User: One tyrosine stands out on this target, an exposed aromatic ring on a helix beside a strand edge. I'd like to learn what a binder needs to hold that site. The target is a bacterial acyl-CoA thioester hydrolase, from a family of enzymes that cleave the thioester bond of acyl-CoA molecules.
Target sequence: MSVHRVRGVVAFHETDASGLYHYTNALKWAENAEHVLYRSVGLPVAGFPRRTVRASFERPLADGAEYVVELRVEALGNTSITYGWRILEAEHVAVSGAHTVVHLDDSGKPCRVPDVLRAVLRDLMDDPA
Starting binder, a 63-residue minibinder: MKKTLTFDYTLKDGRKATVEIIKEGKRYTIDVKDSNGTSFSLEGDFDEKEAIKEALKLFELMN

Predicted starting complex, target first:
């Protein structure tokens, strides 16, 4: 069992007039961490739209702050995936959240999450109780 | 002290979303849901007016 980690640095264009990151960028960082998984198995990033999103913002991040996105899989359904994630600066949680995506085929209908991706996702799940 | 506000918001395509805002001190929880099961929820120390505007903007991007 493992956690998927993606490191980043807050870019100046991701901050607002206060010098702190605009919180919409945290959602993009979590989505980008998810997309790394899809690319690692040769899947396009399109076809996994968000159906639910939640995020809790605990502390700000300044321009140039180093962060880590930690992503895990909270649930894996036939056509859906729920990711849980945290964004940390120096061991402090700045943002925590989760989102559920649905896998769509080319016609926009929900379809089975591909088996090559399921193998990667299972490594990121807690064992079931 | 906890305050709750709930209202409807009409999306560009005419569908309605329900917005619920809960304030406890400086902390806000902003929930937006539509009838199709799409949902968006933020919690944080926000400026009230800016937070409501931004949550609605972000929800519209999901639709």
What does the binder do there?

Expert: The tyrosine is the target's Tyr23. Binder residues Leu42 and Phe46 pack against it and against the target's Phe57, and Glu54, on the binder's helix, also touches it. Alongside, binder strand residues Ser39, Ser41 and Glu43 pair backbone to backbone with the target strand from Arg51 to Phe57. Both structures and outcomes here are computed: a model scores predicted interfaces, and nothing has been measured.

User: Imagine a version that differs from the parent sequence only by E54I, on the helix facing Tyr23. How would its affinity compare?

Expert: Higher predicted affinity, so Ile54 joins the parent sequence. Glu54 touches the target's His22 and Tyr23; Ile54 keeps only Tyr23. Leu42 shifts from Tyr23 to the target's Leu27 and Ala55, while Glu50 now packs on Tyr23. Some contacts disappear too, including a hydrogen bond from Arg27 to the backbone of Phe57. A likely reason for the gain is that a greasy side chain suits the tyrosine ring better than a charged one.

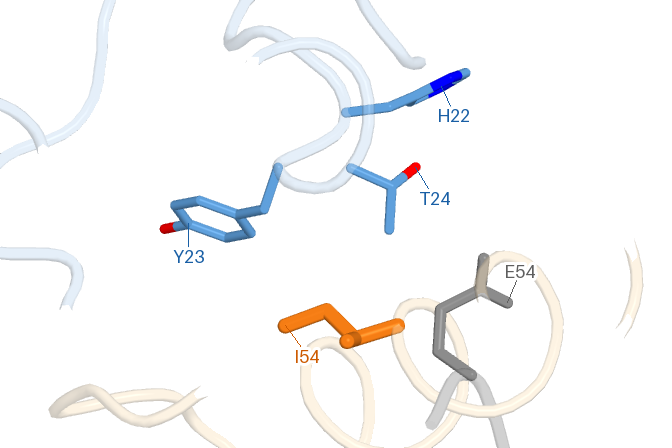
E54I in close-up, with the old side chain gray, the new one orange, and the target's His22, Tyr23 and Thr24 blue. Throughout, dashed lines are the polar contacts of just the one model drawn; the text counts only contacts that most of the models share.

User: Further along that helix is Leu61. With Ile54 in place, is the L61E variant a stronger binder?

Expert: No, it is predicted to be a much weaker binder, and the parent sequence stands. Leu61 only grazes the target's Leu27, whereas Glu61 forms a salt bridge with the target's Lys28. Yet Glu50 loses both its hydrogen bond to Tyr23 and its packing there. The new charge pair apparently doesn't repay what is lost, perhaps including a nonpolar side chain near Leu27.

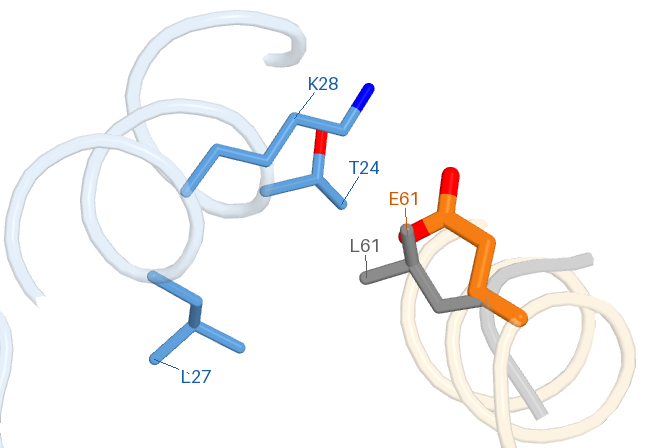
L61E in close-up, with the target's Thr24, Leu27 and Lys28.

User: Now the strand. Would you expect L42S to help the binder engage the target?

Expert: No, it should hinder engagement severely, by this prediction, so Leu42 stays. In the parent sequence Leu42 packs against the target's Leu27, Ala55 and Phe57. With Ser42 the model settles on no reliable placement, so there are no new contacts to interpret. The probable cause is that serine is too small and polar to fill leucine's place among those nonpolar residues.

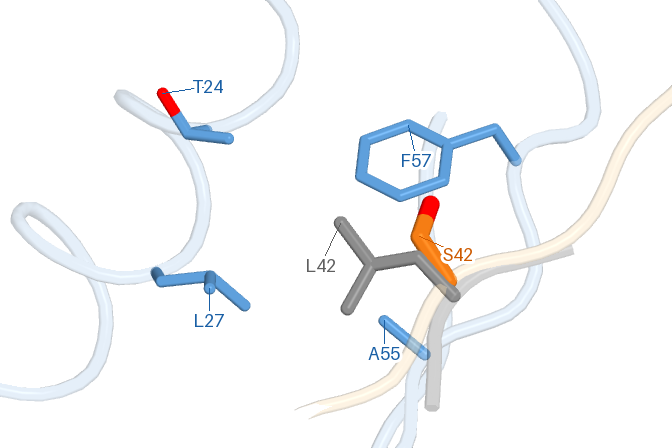
L42S in close-up, the variant laid onto the earlier design's pose, with the target's Thr24, Leu27, Ala55 and Phe57.

User: Next door, does S41D compromise recognition of the target?

Expert: Yes, recognition is predicted to be compromised, and the parent sequence is kept. Asp41 preserves the backbone pairing that Ser41 makes with the target's Val53 and Ala55. The backbone of Asn36 even gains a hydrogen bond to the target's Arg51. What goes missing is the hydrogen bond between Glu50 and Tyr23, which may contribute to the drop, though the contacts don't show how residue 41 causes it.

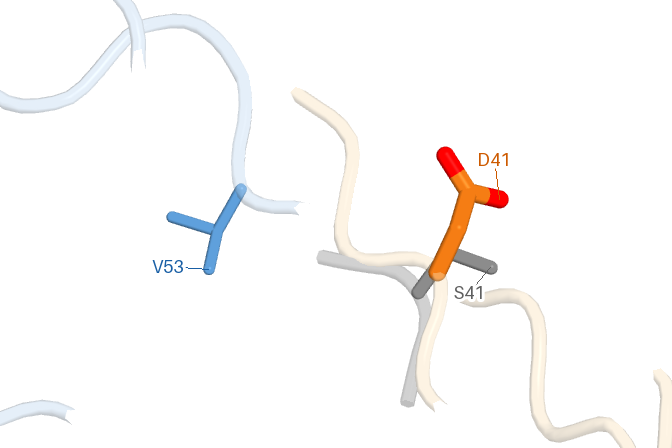
S41D in close-up, with the target's Val53.

User: Take the parent sequence and change only E43R, on the same strand. How would its affinity compare?

Expert: Lower predicted affinity, so Glu43 remains. Arg43 keeps everything Glu43 does directly: backbone pairing with the target's Ala55 and Phe57, and packing on Ser56. The one listed loss is Leu42's contact with Ala55. Charge may matter here, since the target strand carries several arginines and a positive side chain could be less welcome beside them.

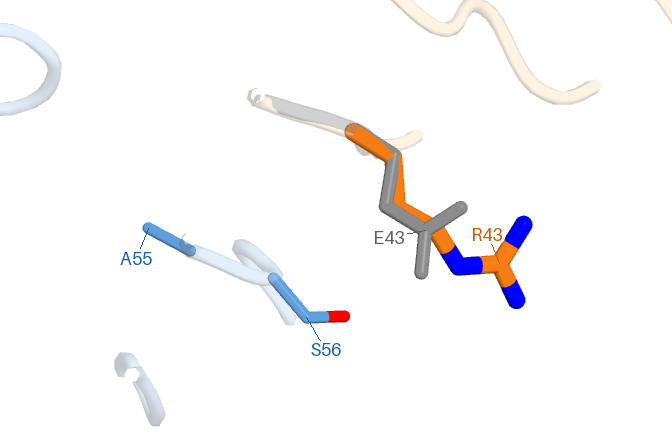
E43R in close-up, with the target's Ala55 and Ser56.

User: Back to the helix. Is the L61D variant a stronger binder than the parent sequence?

Expert: No, it's predicted to be weaker, and Leu61 is retained. Asp61 makes only slight contact with the target's Thr24 and Lys28, in place of leucine's light touch on Leu27. As with L61E, Glu50 loses its hydrogen bond and packing to Tyr23. Both acids replace a nonpolar side chain with a charged one, which plausibly suits this spot poorly.

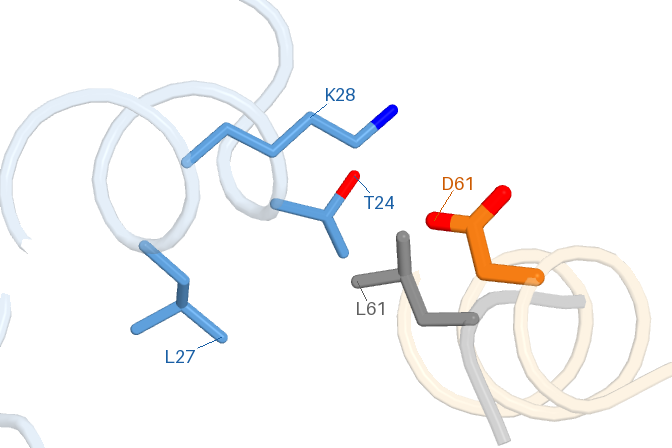
L61D in close-up, with the target's Thr24, Leu27 and Lys28.

User: Gly44 ends the binding strand, close to Phe57. Would G44Y help engagement, perhaps by adding an aromatic ring?

Expert: No, it should hinder engagement badly, according to the prediction; the glycine stays. Gly44 itself barely meets the target's Phe57. Once tyrosine is there, the predicted complex has no dependable arrangement, so the ring can't be credited with any contact. The likeliest explanation is bulk: a large side chain may not fit where glycine has none.

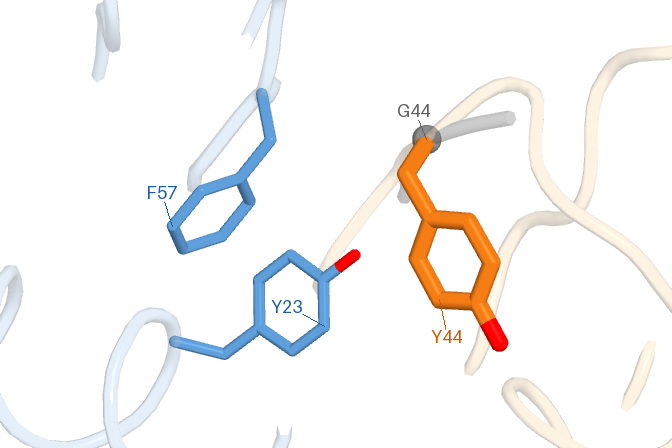
G44Y in close-up, with the target's Tyr23 and Phe57.

User: Glu50 keeps coming up. Does E50L compromise recognition of the target?

Expert: Yes, the predicted loss of recognition is large, and Glu50 is kept. Glu50 both packs on Tyr23 and hydrogen-bonds to it. Leu50 still packs there and adds the target's Leu20, but it can't make that hydrogen bond. Leu42 also loses Ala55, and Phe46 loses Phe57. Arg27 regains its bond to the backbone of Phe57, evidently without compensating. Losing the polar partner for tyrosine is a reasonable suspect.

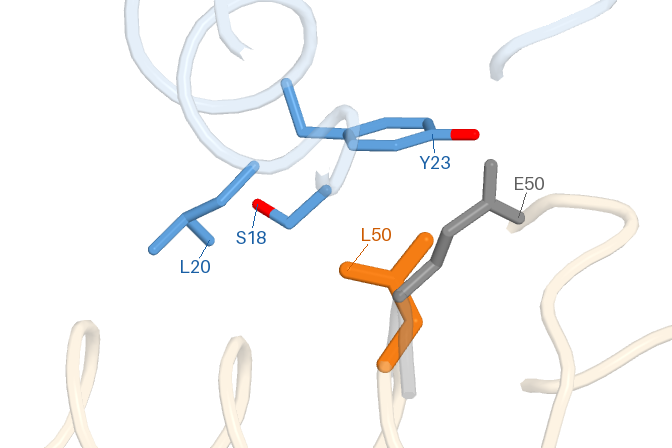
E50L in close-up, with the target's Ser18, Leu20 and Tyr23.

User: Imagine the parent sequence with only K57D, a charge reversal on the helix. How would its affinity compare?

Expert: Higher predicted affinity, so Asp57 is carried forward with Ile54. The contacts explain little: lysine and aspartate both pack on the target's Thr24, and Leu42 actually loses Ala55. The target's Lys28 lies on the same helix as Thr24, so a negative charge may be more favorable nearby, but no direct contact between Asp57 and Lys28 appears.

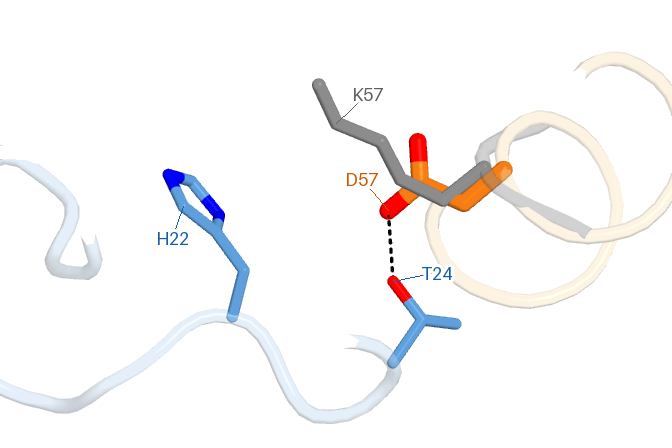
K57D in close-up, with the target's His22 and Thr24.

User: With that parent sequence, is the E43T variant a stronger binder?

Expert: No, it is predicted to bind about as well, and Glu43 stays. Thr43 keeps the backbone pairing with the target's Ala55 and Phe57 but gives up the packing on Ser56. The side-chain contact therefore seems to add little. Together with E43R, this suggests that a neutral residue is tolerated here, while a positive one is not.

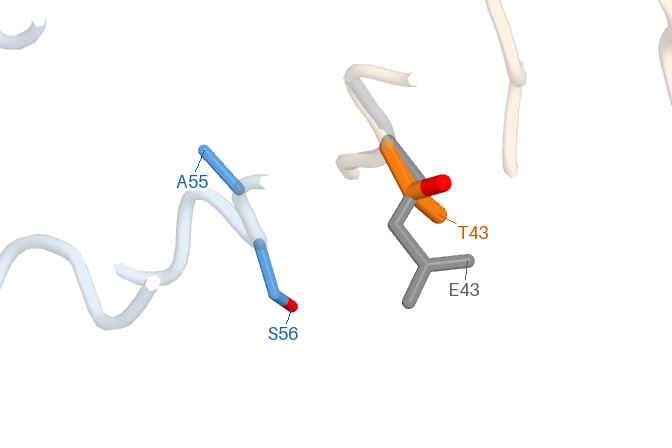
E43T in close-up, with the target's Ala55 and Ser56.

User: Phe40 is on the strand too. Would you expect F40Y to help the binder engage the target?

Expert: Yes, it's predicted to help, and Tyr40 joins Ile54 and Asp57 in the parent sequence. Tyr40 packs on the target's Leu27 and Val53 just as Phe40 does. Elsewhere, Leu61 gains packing on Lys28. The aromatic ring is retained and a polar hydroxyl added, which may suit a partly exposed edge, but the listed contacts don't settle the reason.

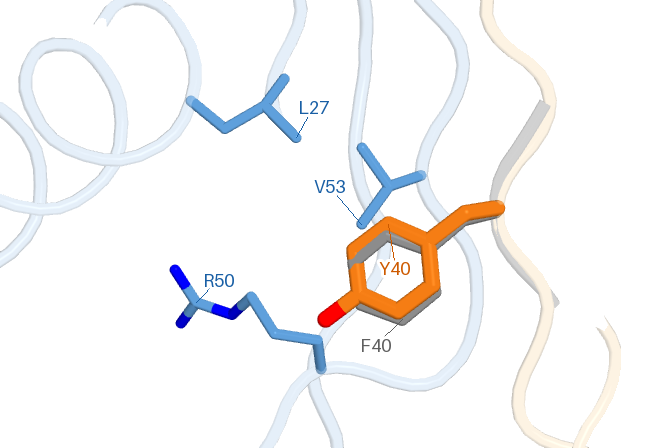
F40Y in close-up, with the target's Leu27, Arg50 and Val53.

User: Leu61 now touches both Leu27 and Lys28. Does L61I compromise recognition?

Expert: No, predicted recognition is essentially unaffected, and Leu61 is kept. Ile61 holds on to Lys28 and exchanges Leu27 for Thr24. Leucine and isoleucine are similar in size and both nonpolar, so the swap probably preserves what the position needs, unlike the two acids.

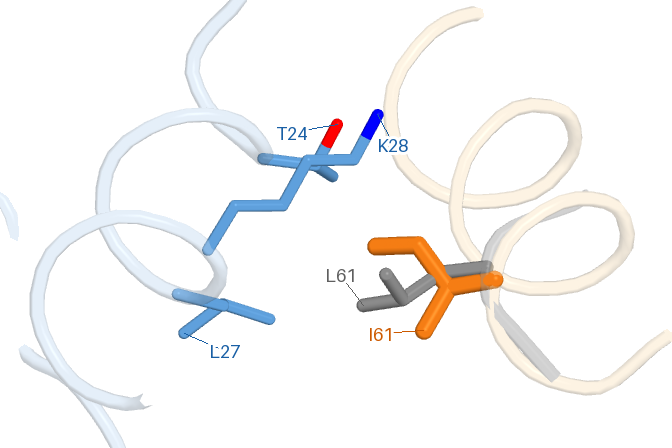
L61I in close-up, with the target's Thr24, Leu27 and Lys28.

User: What about a residue away from the surface? If only V32A changes in the parent sequence, how does affinity compare?

Expert: Comparable predicted affinity, so Val32 stays. Neither valine nor alanine has a lasting contact with the target. Around them, Thr38 gains a side-chain hydrogen bond to the backbone of Arg50, while Arg27 loses its salt bridge with the target's Glu58 and Leu58 loses Thr24. These changes may offset one another.

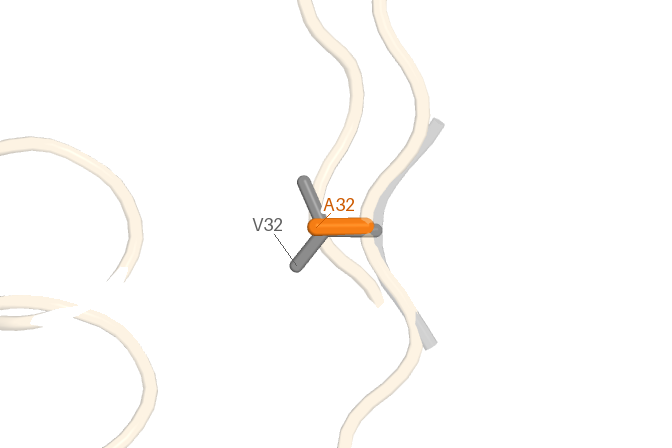
V32A in close-up, with no target residue near enough to be drawn.

User: Lys53 reaches the target's His22. Is the K53Q variant a stronger binder?

Expert: No, it's predicted to bind about equally well, and Lys53 remains. Lys53 packs on His22 and hydrogen-bonds to it; Gln53 keeps no steady contact with the target. Since losing both interactions costs little in the prediction, this contact seems to be peripheral.

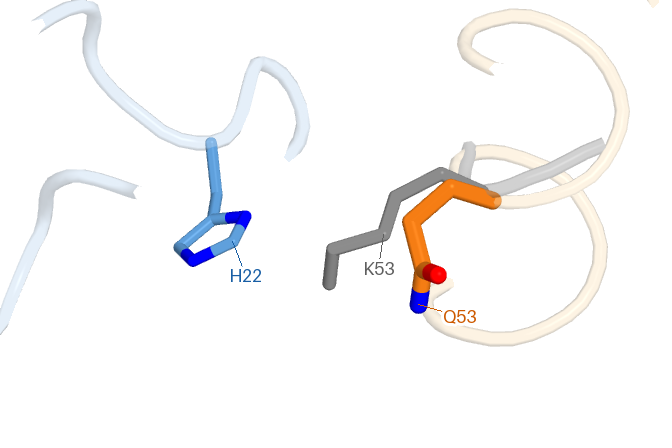
K53Q in close-up, with the target's His22.

User: Suppose the helix goes back to its original acid, with Asp57 and Tyr40 still present. Would I54E help engagement?

Expert: No, it should hinder engagement strongly, by this prediction, so Ile54 stays. Glu54 still packs on Tyr23, but Glu50 loses its hydrogen bond and packing there, and Lys53 loses its packing on His22. This mirrors E54I: a nonpolar side chain seems to suit the tyrosine better than a charged one, in both backgrounds.

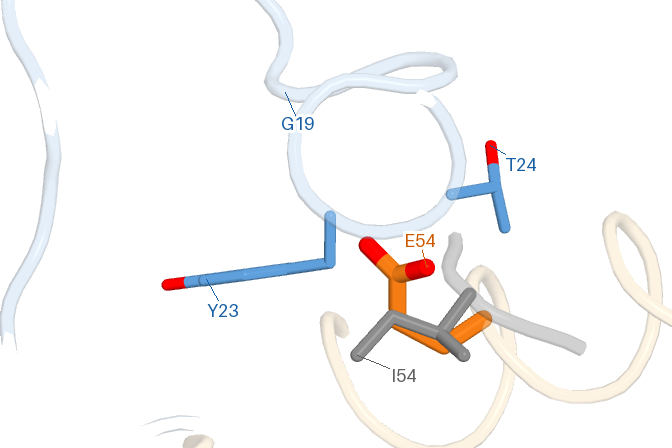
I54E in close-up, with the target's Gly19, Tyr23 and Thr24.

User: Gly44 again, but with a smaller side chain. Does G44D compromise recognition?

Expert: Yes, severely, in the prediction, and Gly44 is kept. Asp44 packs on Phe57, Thr38 gains a side-chain hydrogen bond to the backbone of Arg50, and Lys53 gains a salt bridge with the target's Asp16. Against that, Arg27 loses its salt bridge with Glu58, and Lys53 its packing on His22. With G44Y in mind, the position may simply have no room for a side chain.

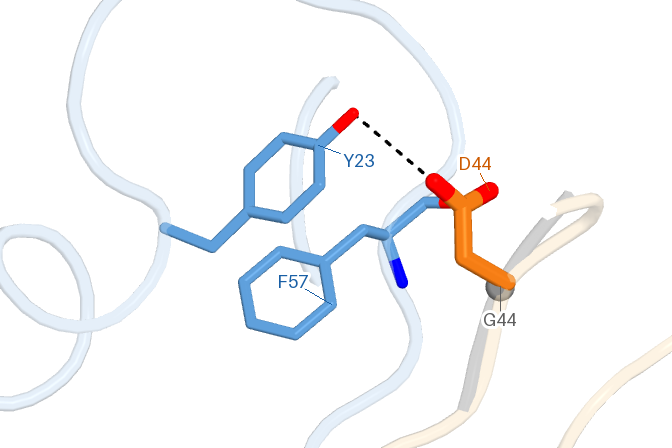
G44D in close-up, with the target's Tyr23 and Phe57.

User: Phe46 spans Tyr23 and Phe57. If the parent sequence changes only by F46I, how does its affinity compare?

Expert: Lower predicted affinity, so Phe46 stays. Ile46 still packs on Tyr23 but loses Phe57. Ile54 picks up a contact with Phe57, which evidently doesn't make up for it. Isoleucine is nonpolar but lacks an aromatic ring, and that ring is probably what serves two aromatic neighbors well.

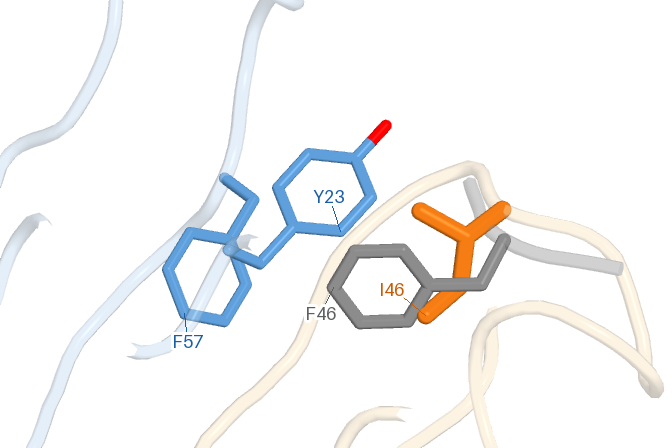
F46I in close-up, with the target's Tyr23 and Phe57.

User: Beside it in the loop, is the D45N variant a stronger binder?

Expert: No, predicted binding is about the same, and Asp45 is retained. Aspartate and asparagine each make only marginal contact with the target's Phe57. Removing the negative charge changes little, so that charge is probably not important here.

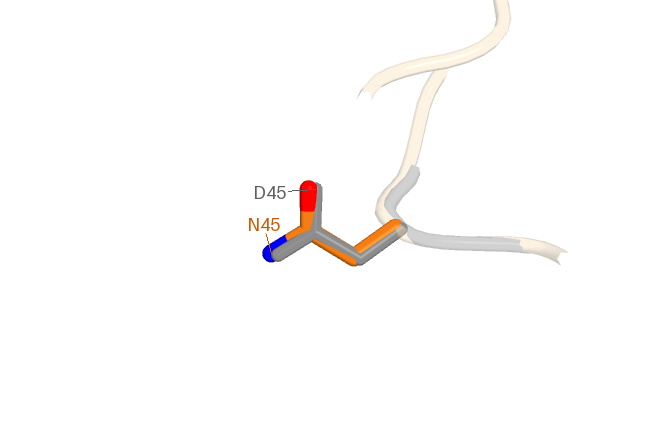
D45N in close-up, with no target residue near enough to be drawn.

User: And a longer side chain there: would D45Q help engagement?

Expert: No, engagement is predicted to be unaffected, and the parent sequence stands. Gln45 touches Phe57 as lightly as Asp45 does. Arg27 loses its salt bridge with Glu58, yet the outcome holds, as it does in V32A. The loop position appears tolerant, probably because its side chain does so little at the interface.

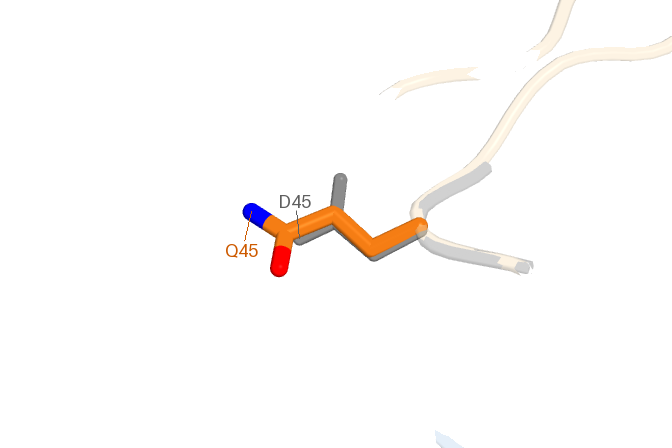
D45Q in close-up, with no target residue near enough to be drawn.

User: So which design is best overall, and how does it compare with the start?

Expert: The best is the parent sequence carrying E54I + K57D + F40Y, predicted to bind far better than the starting design.
Final binder sequence: MKKTLTFDYTLKDGRKATVEIIKEGKRYTIDVKDSNGTSYSLEGDFDEKEAIKIALDLFELMN

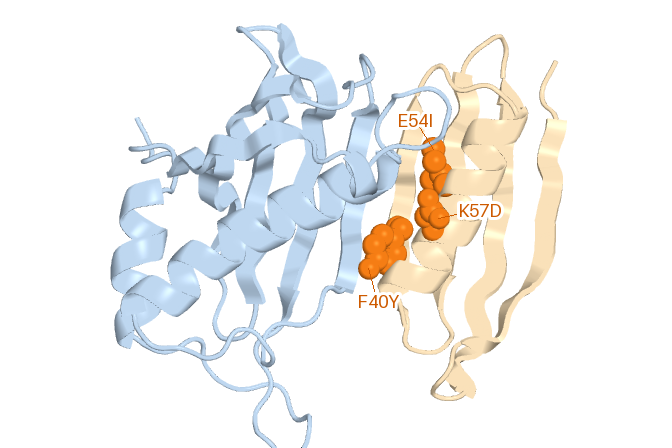
The whole final complex, with the target pale blue, the binder pale orange, and the side chains that differ from the start shown as orange spheres.

User: What does this target want from a binder?

Expert: The predictions favor a strand that pairs with target residues Arg51 to Phe57, backed by a helix over Tyr23, Thr24 and Lys28. Tyr23 is the center. They favor a nonpolar residue at binder position 54, the glutamate at 50, which can both pack and hydrogen-bond, and an aromatic at 46 to bridge Tyr23 and Phe57.

Leu42 should stay large and nonpolar to fill the space near Leu27, Ala55 and Phe57. Position 61 accepts leucine or isoleucine, but not the acids tried, even when one pairs with Lys28. Tyrosine at 40 and aspartate at 57 are favored too, though the contacts don't clearly say why.

Keep glycine at 44, where both a large and a smaller side chain are heavily penalized. Avoid aspartate at 41 and arginine at 43, even though the backbone pairing survives both; threonine at 43 is tolerated. Positions 45 and 53 leave more freedom, at least for the substitutions tried. The broader lesson is that a new contact or salt bridge isn't enough if it disturbs the packing and hydrogen bonding around Tyr23. All of this is guidance from predictions, and whether any of these designs really binds remains unknown.